User: A tyrosine sits among the strands at this site on 3-aminobutyryl-CoA ammonia lyase, from a Candidatus Fermentithermobacillaceae bacterium. How does a 93-residue minibinder fit around it?

The target is: MEKKTCPDCQEKLPSHKTEETGLPAAFLRFRVSQMDVTYGGGIVAGGTVVKWFGDLATELCIRYDGDEGLLASYDLLEFKRPVYAGDYLEFKGRITKVGNRSRRIEMECYKVIAPDPDRGPTAAKVLPEPVLVARASGTVVAPKPKAKE

The starting binder is: GETDAEFVERHLNRMLEMLKKSAAGYENGEENGEQNLFGMFEAVEQLFGFFQMFLEEHPEEAAENPELVQRYLAAREKHKAIKAAAEARRAAQ

Modelled complex:
């Protein structure tokens, strides 16, 4: 795989393919806002996290099929830690197997920055290691190609 | 091979079993049970979009499998009921 470098930086651009398989990979990174909070205590509902997994799965299908696809099922959906407003999350996902119209996907959500209220109301900490918050795996299906007109 | 109706049925059954397991975990106070259950509600809702695609792409196979369609409609009502009960329980805490 040819390496690309930016003239104004020394880092290469992210890859959207799994090196071993050549199948799509995708990544989301964002800060959890107060608008994402459903419960008291600043806690984000599990359904919101699954909506974000859905966004990642959609990107994977677009990269492989040129179509958003539709989730047929999860066979793993696991939450390990709460998500709070002010957390920075990193999602990683990949297609791991391709059938005729089915795509197997595996996805993880990590917390990488968290608020640090013991130090003050605006304090935050870059975590020494990413913390696995949730993971999901399942099957997405591409629609049938339309017949030519 | 597996027909499109059989494929759809297998995935519907999978999601309903996971919903049932998640609901039991929440009721039993398992760690992260609330997050798991409310995550599963969203996952099941995403499956409804997949089922609608099946109905649109395979109307003749759907017509040949009326029990599957009725199970899907029943699954939608059961999901709504489980979600409402879980929301009421959370509000009482």
């Amino acid at each position: 795989m040819e390496k690309k470098t930016c003239p104004d930086c020394q880092e290469k651009l992210p890859s959207h393919k799994t090196e071993e398989t050549g199948l799509p990979a995708a990544f989301l990174r964002f800060r959890v806002s107060q608008m994402d909070v459903t419960y008291g205590g600043g806690i984000v509902a599990g359904g919101t996290v699954v909506k974000w997994f859905g966004d990642l799965a959609t990107e994977l299908c677009i990269r492989y099929d040129g179509d958003e696809g539709l989730l047929a099922s999860y066979d793993l959906l696991e939450f390990k830690r709460p998500v709070y407003a002010g957390d920075y999350l990193e999602f990683k996902g990949r297609i791991t197997k391709v059938g005729n119209r089915s795509r197997r996907i595996e996805m993880e959500c990590y917390k990488v920055i968290a608020p640090d209220p013991d130090r003050g109301p605006t304090a935050a900490k870059v975590l020494p290691e990413p913390v696995l918050v949730a993971r999901a795996s399942g099957t997405v299906v591409a629609p049938k190609p339309k017949a030519k007109e | 091979g597996e027909t499109d109706a059989e494929f759809v049925e297998r995935h519907l059954n999978r999601m309903l079993e996971m919903l049932k397991k998640s609901a039991a975990g929440y009721e039993n106070g398992e760690e992260n049970g609330e997050q798991n259950l409310f995550g599963m509600f969203e996952a099941v809702e995403q499956l409804f979009g997949f089922f609608q695609m099946f109905l649109e792409e395979h109307p003749e196979e759907a017509a040949e499998n009326p029990e599957l369609v009725q199970r899907y409609l029943a699954a939608r009502e059961k999901h709504k009921a489980i979600k409402a009960a879980a929301e009421a329980r959370r509000a009482a805490q």

Advisor: That tyrosine is the target's Y74. The binder's first helix lies along target residues A72 to L76, while its second reaches from L70 to F79 and also meets a target helix bearing G47, V50 and K51. All structures and binding outcomes here are computer predictions, not measurements. Each mutant is compared with the working design, the best so far.

User: Rate E42M, in the binder's second helix, as a change to binding.

Advisor: Harmful, by prediction, so it is set aside. The glutamate rests against the target's G47, V50 and K51, forming a salt bridge with the lysine. Methionine keeps G47 and V50 but loses K51 altogether. That may be the cost, and a new salt bridge from binder R14 to target D75 does not appear to repay it.

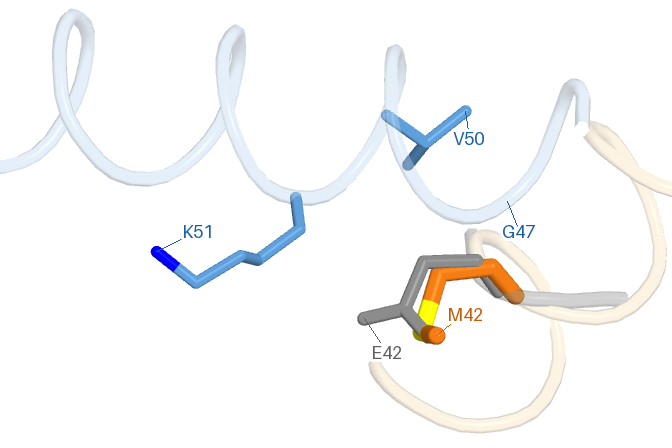
E42M beside target G47, V50 and K51, with the old side chain gray, the new one orange and the target's residues blue. Here and below, any dashes link polar atoms that lie close in one sampled model; a bond that most other predictions lack is treated as absent in the text.

User: Does the Q35M mutant hold the target more tightly?

Advisor: Seemingly not; its predicted grip loosens, and Q35 stays. This second-helix glutamine leans on target F79. Methionine does too, and also reaches R81, while binder Q46 loses touch with target L71. The contacts give no clear reason for the decline.

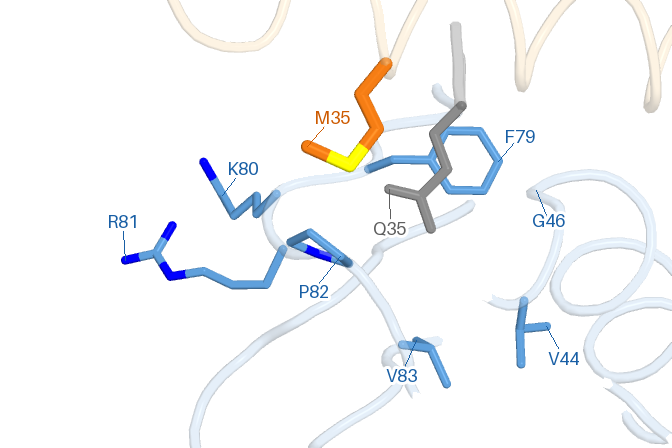
Q35M with target V44, G46 and the stretch from F79 to V83.

User: Tell me whether A43V gains or loses affinity.

Advisor: It loses a great deal of predicted affinity and is dropped. The second-helix alanine sits against target Y74, and with valine the model cannot place the binder reliably. I infer that there is too little room for a branched side chain.

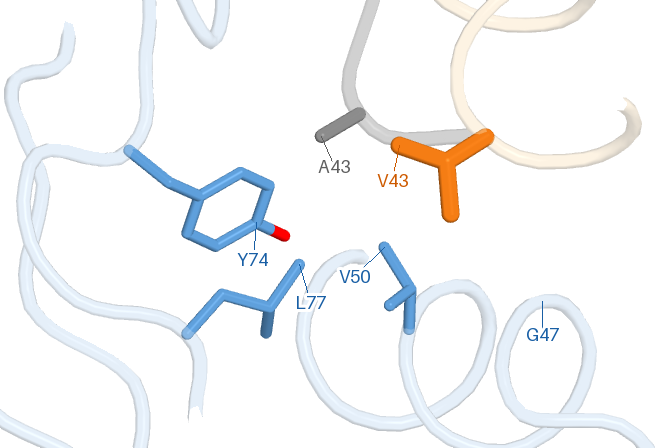
A43V with target G47, V50, Y74 and L77.

User: Would R14I, in the first helix, tighten or loosen the grip?

Advisor: Tighten it, the model predicts, so R14I enters the working design. Arginine and isoleucine both touch target S73 and D75, though binder M18 now loses target Y74. A compact, branched hydrophobic group may cover this stretch of strand better than a long, flexible, charged one, even beside an aspartate.

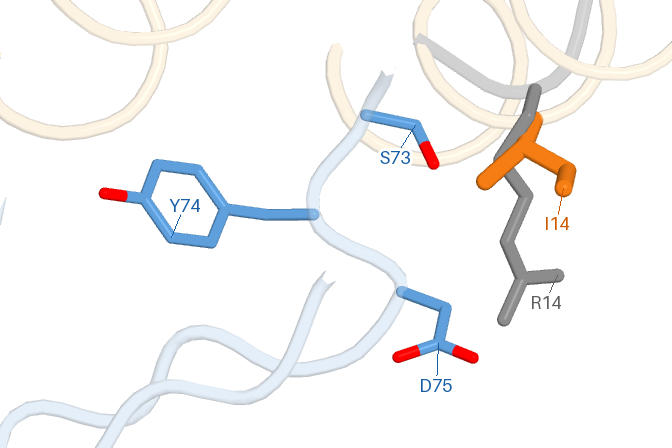
R14I with target S73, Y74 and D75.

User: Would G39I outcompete the working design?

Advisor: No, it is predicted to lose by a wide margin, so the glycine stays. In the second helix, G39 only grazes target G46, G47, V50, L77 and F79. Isoleucine presses against G46 and F79, and the binder shifts. Some contacts appear elsewhere, but binder N32 loses its hydrogen bonds to the backbone of target F79 and K80. The added bulk probably acts as a wedge where the helix needs to lie close.

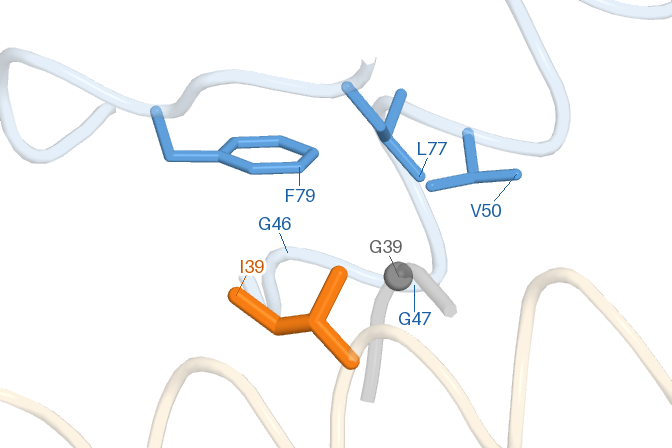
G39I with target G46, G47, V50, L77 and F79.

User: Describe how R90L binds compared with the working design.

Advisor: Much the same, by prediction, and R90 is retained. From the fourth helix, the arginine touches target Y39 and hydrogen bonds to it. Leucine keeps only the touch, which suggests that this bond adds little.

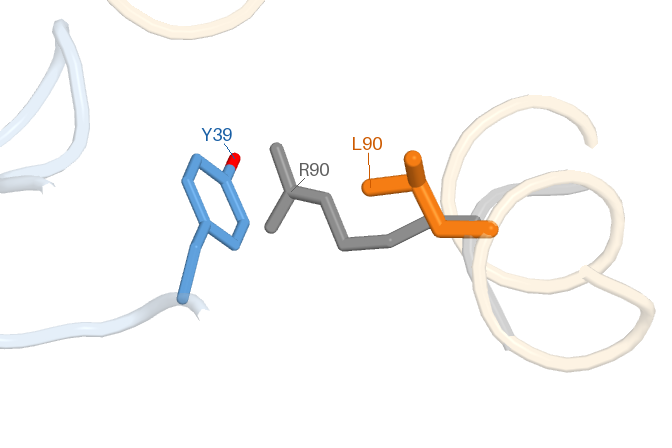
R90L beside target Y39.

User: How would you rate H11Q?

Advisor: Most likely neutral in the model, so H11 remains. This first-helix histidine contacts target A72, S73 and T139 and hydrogen bonds to S73. Glutamine gives up T139 but preserves the rest, its amide apparently standing in for the ring's polar nitrogen.

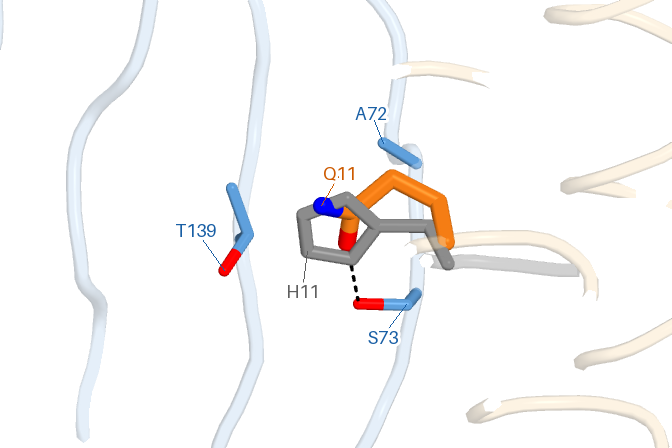
H11Q with target A72, S73 and T139.

User: Does I14M hold on more tightly?

Advisor: Seemingly not; the predicted grip loosens sharply, and I14 stays. Isoleucine covers target S73 and D75, but methionine reaches only D75. The binder's Q46, F50 and M53 also lose contacts along target L70 to A72. Methionine is long and flexible, like the original arginine, so shape probably matters here beyond being hydrophobic.

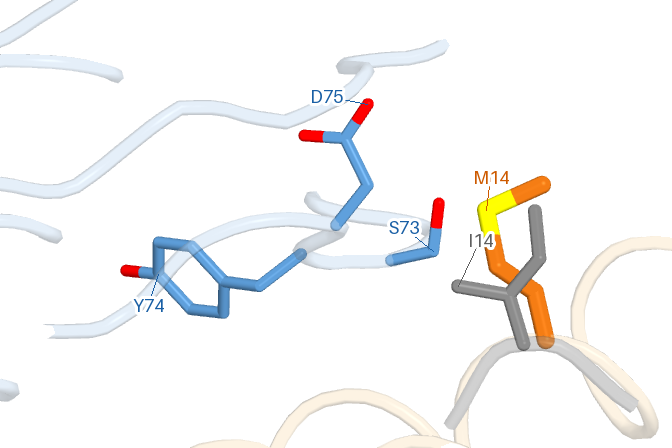
I14M with target S73, Y74 and D75.

User: Does L47N gain or lose affinity?

Advisor: It gains predicted affinity and joins R14I in the working design. The second-helix leucine simply rests on target A72, whereas asparagine hydrogen bonds to that residue's backbone. A strand can leave backbone groups available for pairing, and a short amide plausibly satisfies one that leucine can only cover.

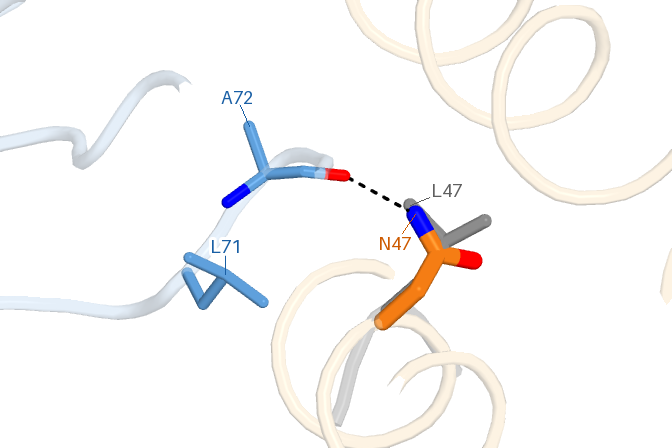
L47N with target L71 and A72.

User: Would H11Y tighten or loosen the grip?

Advisor: Loosen it, according to the prediction, so it is not kept. Tyrosine still contacts target A72, S73 and T139 but lacks histidine's hydrogen bond to S73. Elsewhere, binder F7 gains target R101 and binder F50 loses target L71. Since glutamine keeps the bond and is tolerated, its loss is a likely cause, though the larger ring could contribute.

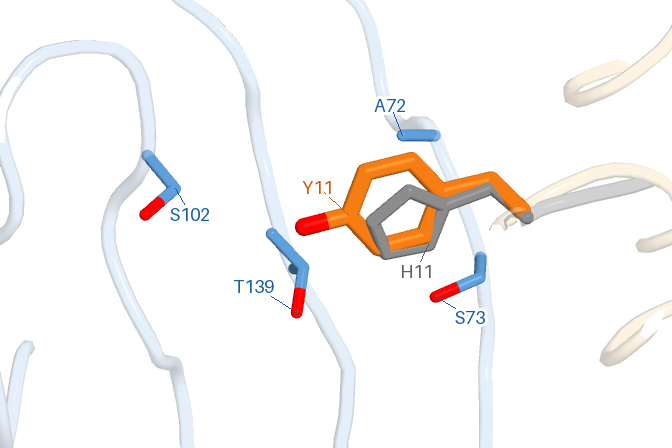
H11Y with target A72, S73, S102 and T139.

User: Would D4Q outcompete the working design?

Advisor: Plausibly not; the predictions are evenly matched, and D4 stays. Near the start of the first helix, the aspartate only brushes target R101, while glutamine hydrogen bonds to it. Binder Q46 and N47 also gain hydrogen bonds, and binder M15 loses target Y74. The extra bonds bring no evident net benefit.

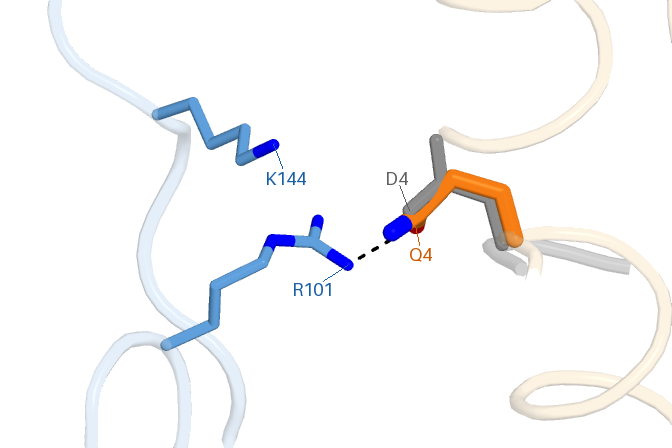
D4Q with target R101 and K144.

User: How does N32F bind by comparison?

Advisor: About equally in the model, so the working design is unchanged. This loop asparagine hydrogen bonds to the backbone of target F79 and K80. Phenylalanine instead spreads across F79, K80, R81 and P82, with some contacts gained and others lost elsewhere. Broader surface contact may offset the missing bonds.

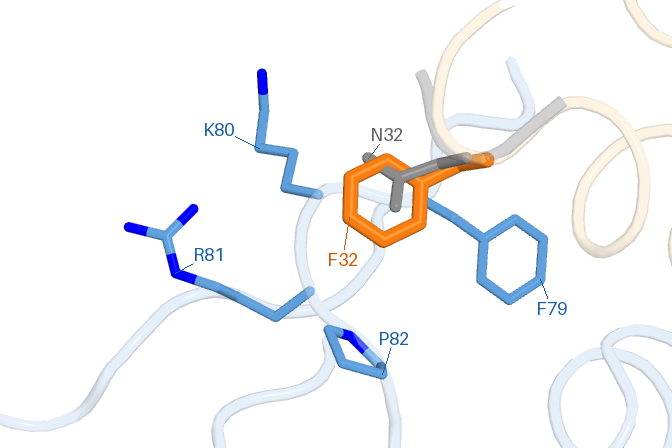
N32F with target F79, K80, R81 and P82.

User: Rate F7M as a change to binding.

Advisor: Most likely beneficial, says the prediction, and the working design becomes F7M/R14I/L47N. Both first-helix side chains touch target V141, so the visible difference lies elsewhere. Binder Q46 leaves target L71, settles against Y74 and hydrogen bonds to both Y74 and the V50 backbone, while binder F50 also loses L71. Flexible methionine may let the helices seat better, but similar Q46 bonds appear with D4Q without a gain, so the explanation is uncertain.

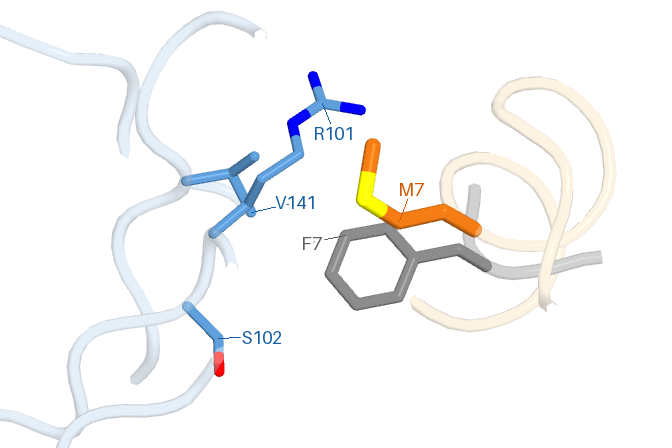
F7M with target R101, S102 and V141.

User: Does N36P hold the target more tightly?

Advisor: Seemingly not; the modelled grip loosens, and N36 is kept. This second-helix asparagine touches target F79 and hydrogen bonds to its backbone. Proline keeps the contact but cannot make that bond, and it may also strain the helix. Binder N32 stops leaning on F79 too, and the contacts gained elsewhere do not seem to compensate.

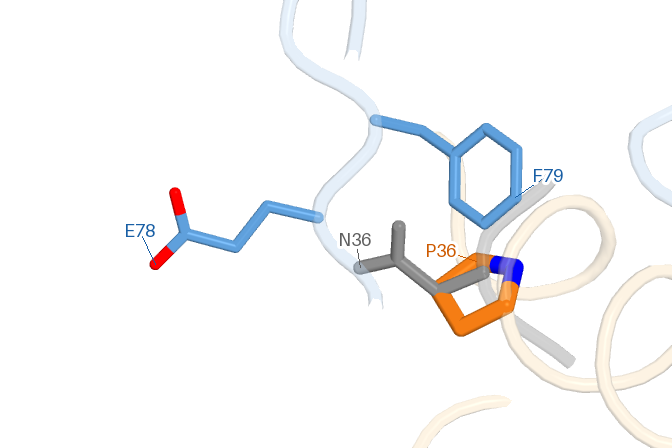
N36P with target E78 and F79.

User: Tell me whether M15F gains or loses affinity.

Advisor: Predicted affinity falls steeply, so M15 stays. From the first helix, methionine lies against target S73 and Y74, whereas phenylalanine finds no lasting contact with the target. A rigid ring probably cannot fit the space that a bendable chain occupies.

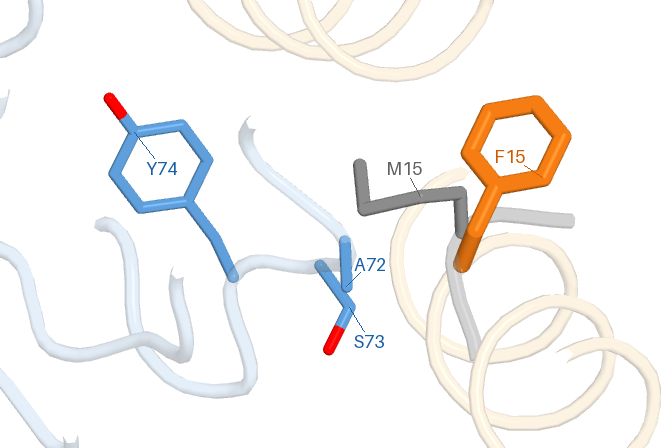
M15F with target A72, S73 and Y74.

User: Would E42L tighten or loosen the grip?

Advisor: Likely neither, by prediction, and E42 remains. Leucine gives up the salt bridge but still touches target G47, V50 and K51, while binder Q46 loses its bonds to target V50 and Y74. The charge therefore looks dispensable. What may set methionine apart is its loss of all contact with K51, though that swap is made in an earlier design.

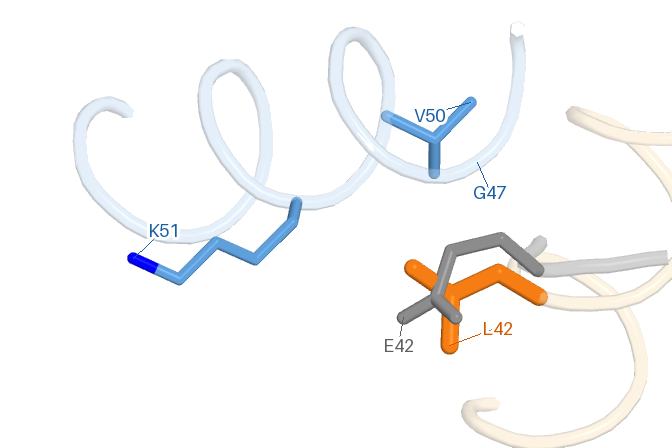
E42L with target G47, V50 and K51.

User: Would F38Y outcompete the working design?

Advisor: Plausibly not; they come out level in the model, so F38 stays. The second-helix phenylalanine only skims target Y39, G46 and G47. Tyrosine rests against Y39, and its backbone hydrogen bonds to that of G47. These closer contacts apparently add little.

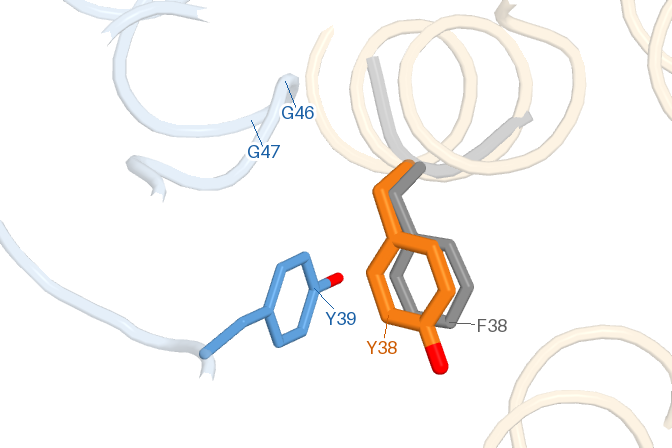
F38Y with target Y39, G46 and G47.

User: Describe how E42H binds compared with the working design.

Advisor: It is predicted to bind about as well, and is not adopted. Like leucine, histidine touches target G47, V50 and K51 without glutamate's salt bridge. Binder Q46 again loses its bonds to target V50 and Y74, this time returning to L71. This fits the inference that reaching K51 matters more than pairing with its charge.

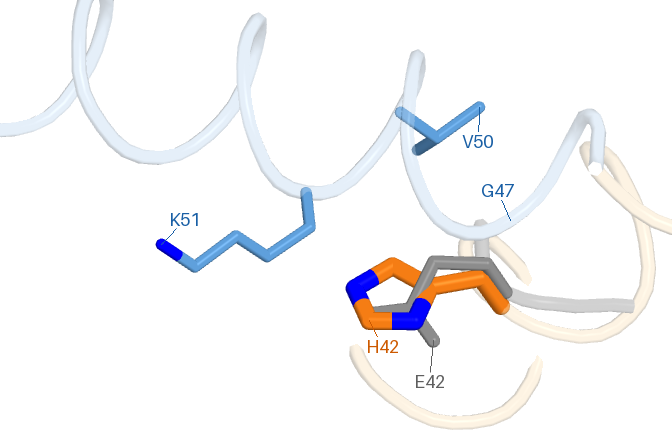
E42H with target G47, V50 and K51.

User: Which design comes out best overall?

Advisor: F7M/R14I/L47N, which is predicted to bind far better than the start and has a confidently modelled interface.

Its sequence is: GETDAEMVERHLNIMLEMLKKSAAGYENGEENGEQNLFGMFEAVEQNFGFFQMFLEEHPEEAAENPELVQRYLAAREKHKAIKAAAEARRAAQ

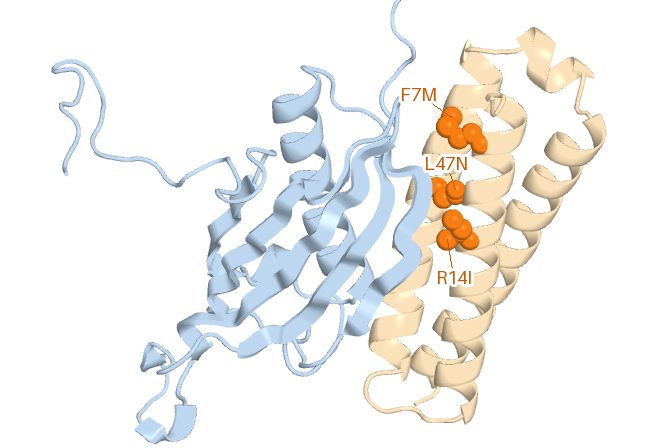
The final complex, with the target pale blue, the binder pale orange and the side chains that differ from the start as orange spheres.

User: So what does this target want from a binder?

Advisor: The predictions favor two helices fitted closely to the target's strands, with side chains chosen for shape. On the binder's first helix, they favor methionine at 7 against target V141, compact isoleucine at 14 over S73 and D75, and flexible methionine at 15 beside Y74. Position 11 does best with a hydrogen bond partner for target S73, either histidine or glutamine.

On the second helix, they favor asparagines at 36 and 47, bonding to the backbone of target F79 and A72, and glutamine at 35 beside F79. Binder positions 39 and 43 appear to need very small residues, glycine and alanine. Position 42 accepts glutamate, leucine or histidine, all of which reach target K51. Binder M40, F50 and M53 supply hydrophobic contacts, though no swap tests them, and positions 4, 32, 38 and 90 tolerate the alternatives tried.

The predictions argue most strongly against added bulk at binder positions 39 and 43, phenylalanine at 15 and methionine at 14. They also disfavor tyrosine at 11, proline at 36 and methionine at 35 or 42. An extra contact or hydrogen bond alone does not reliably improve predicted binding.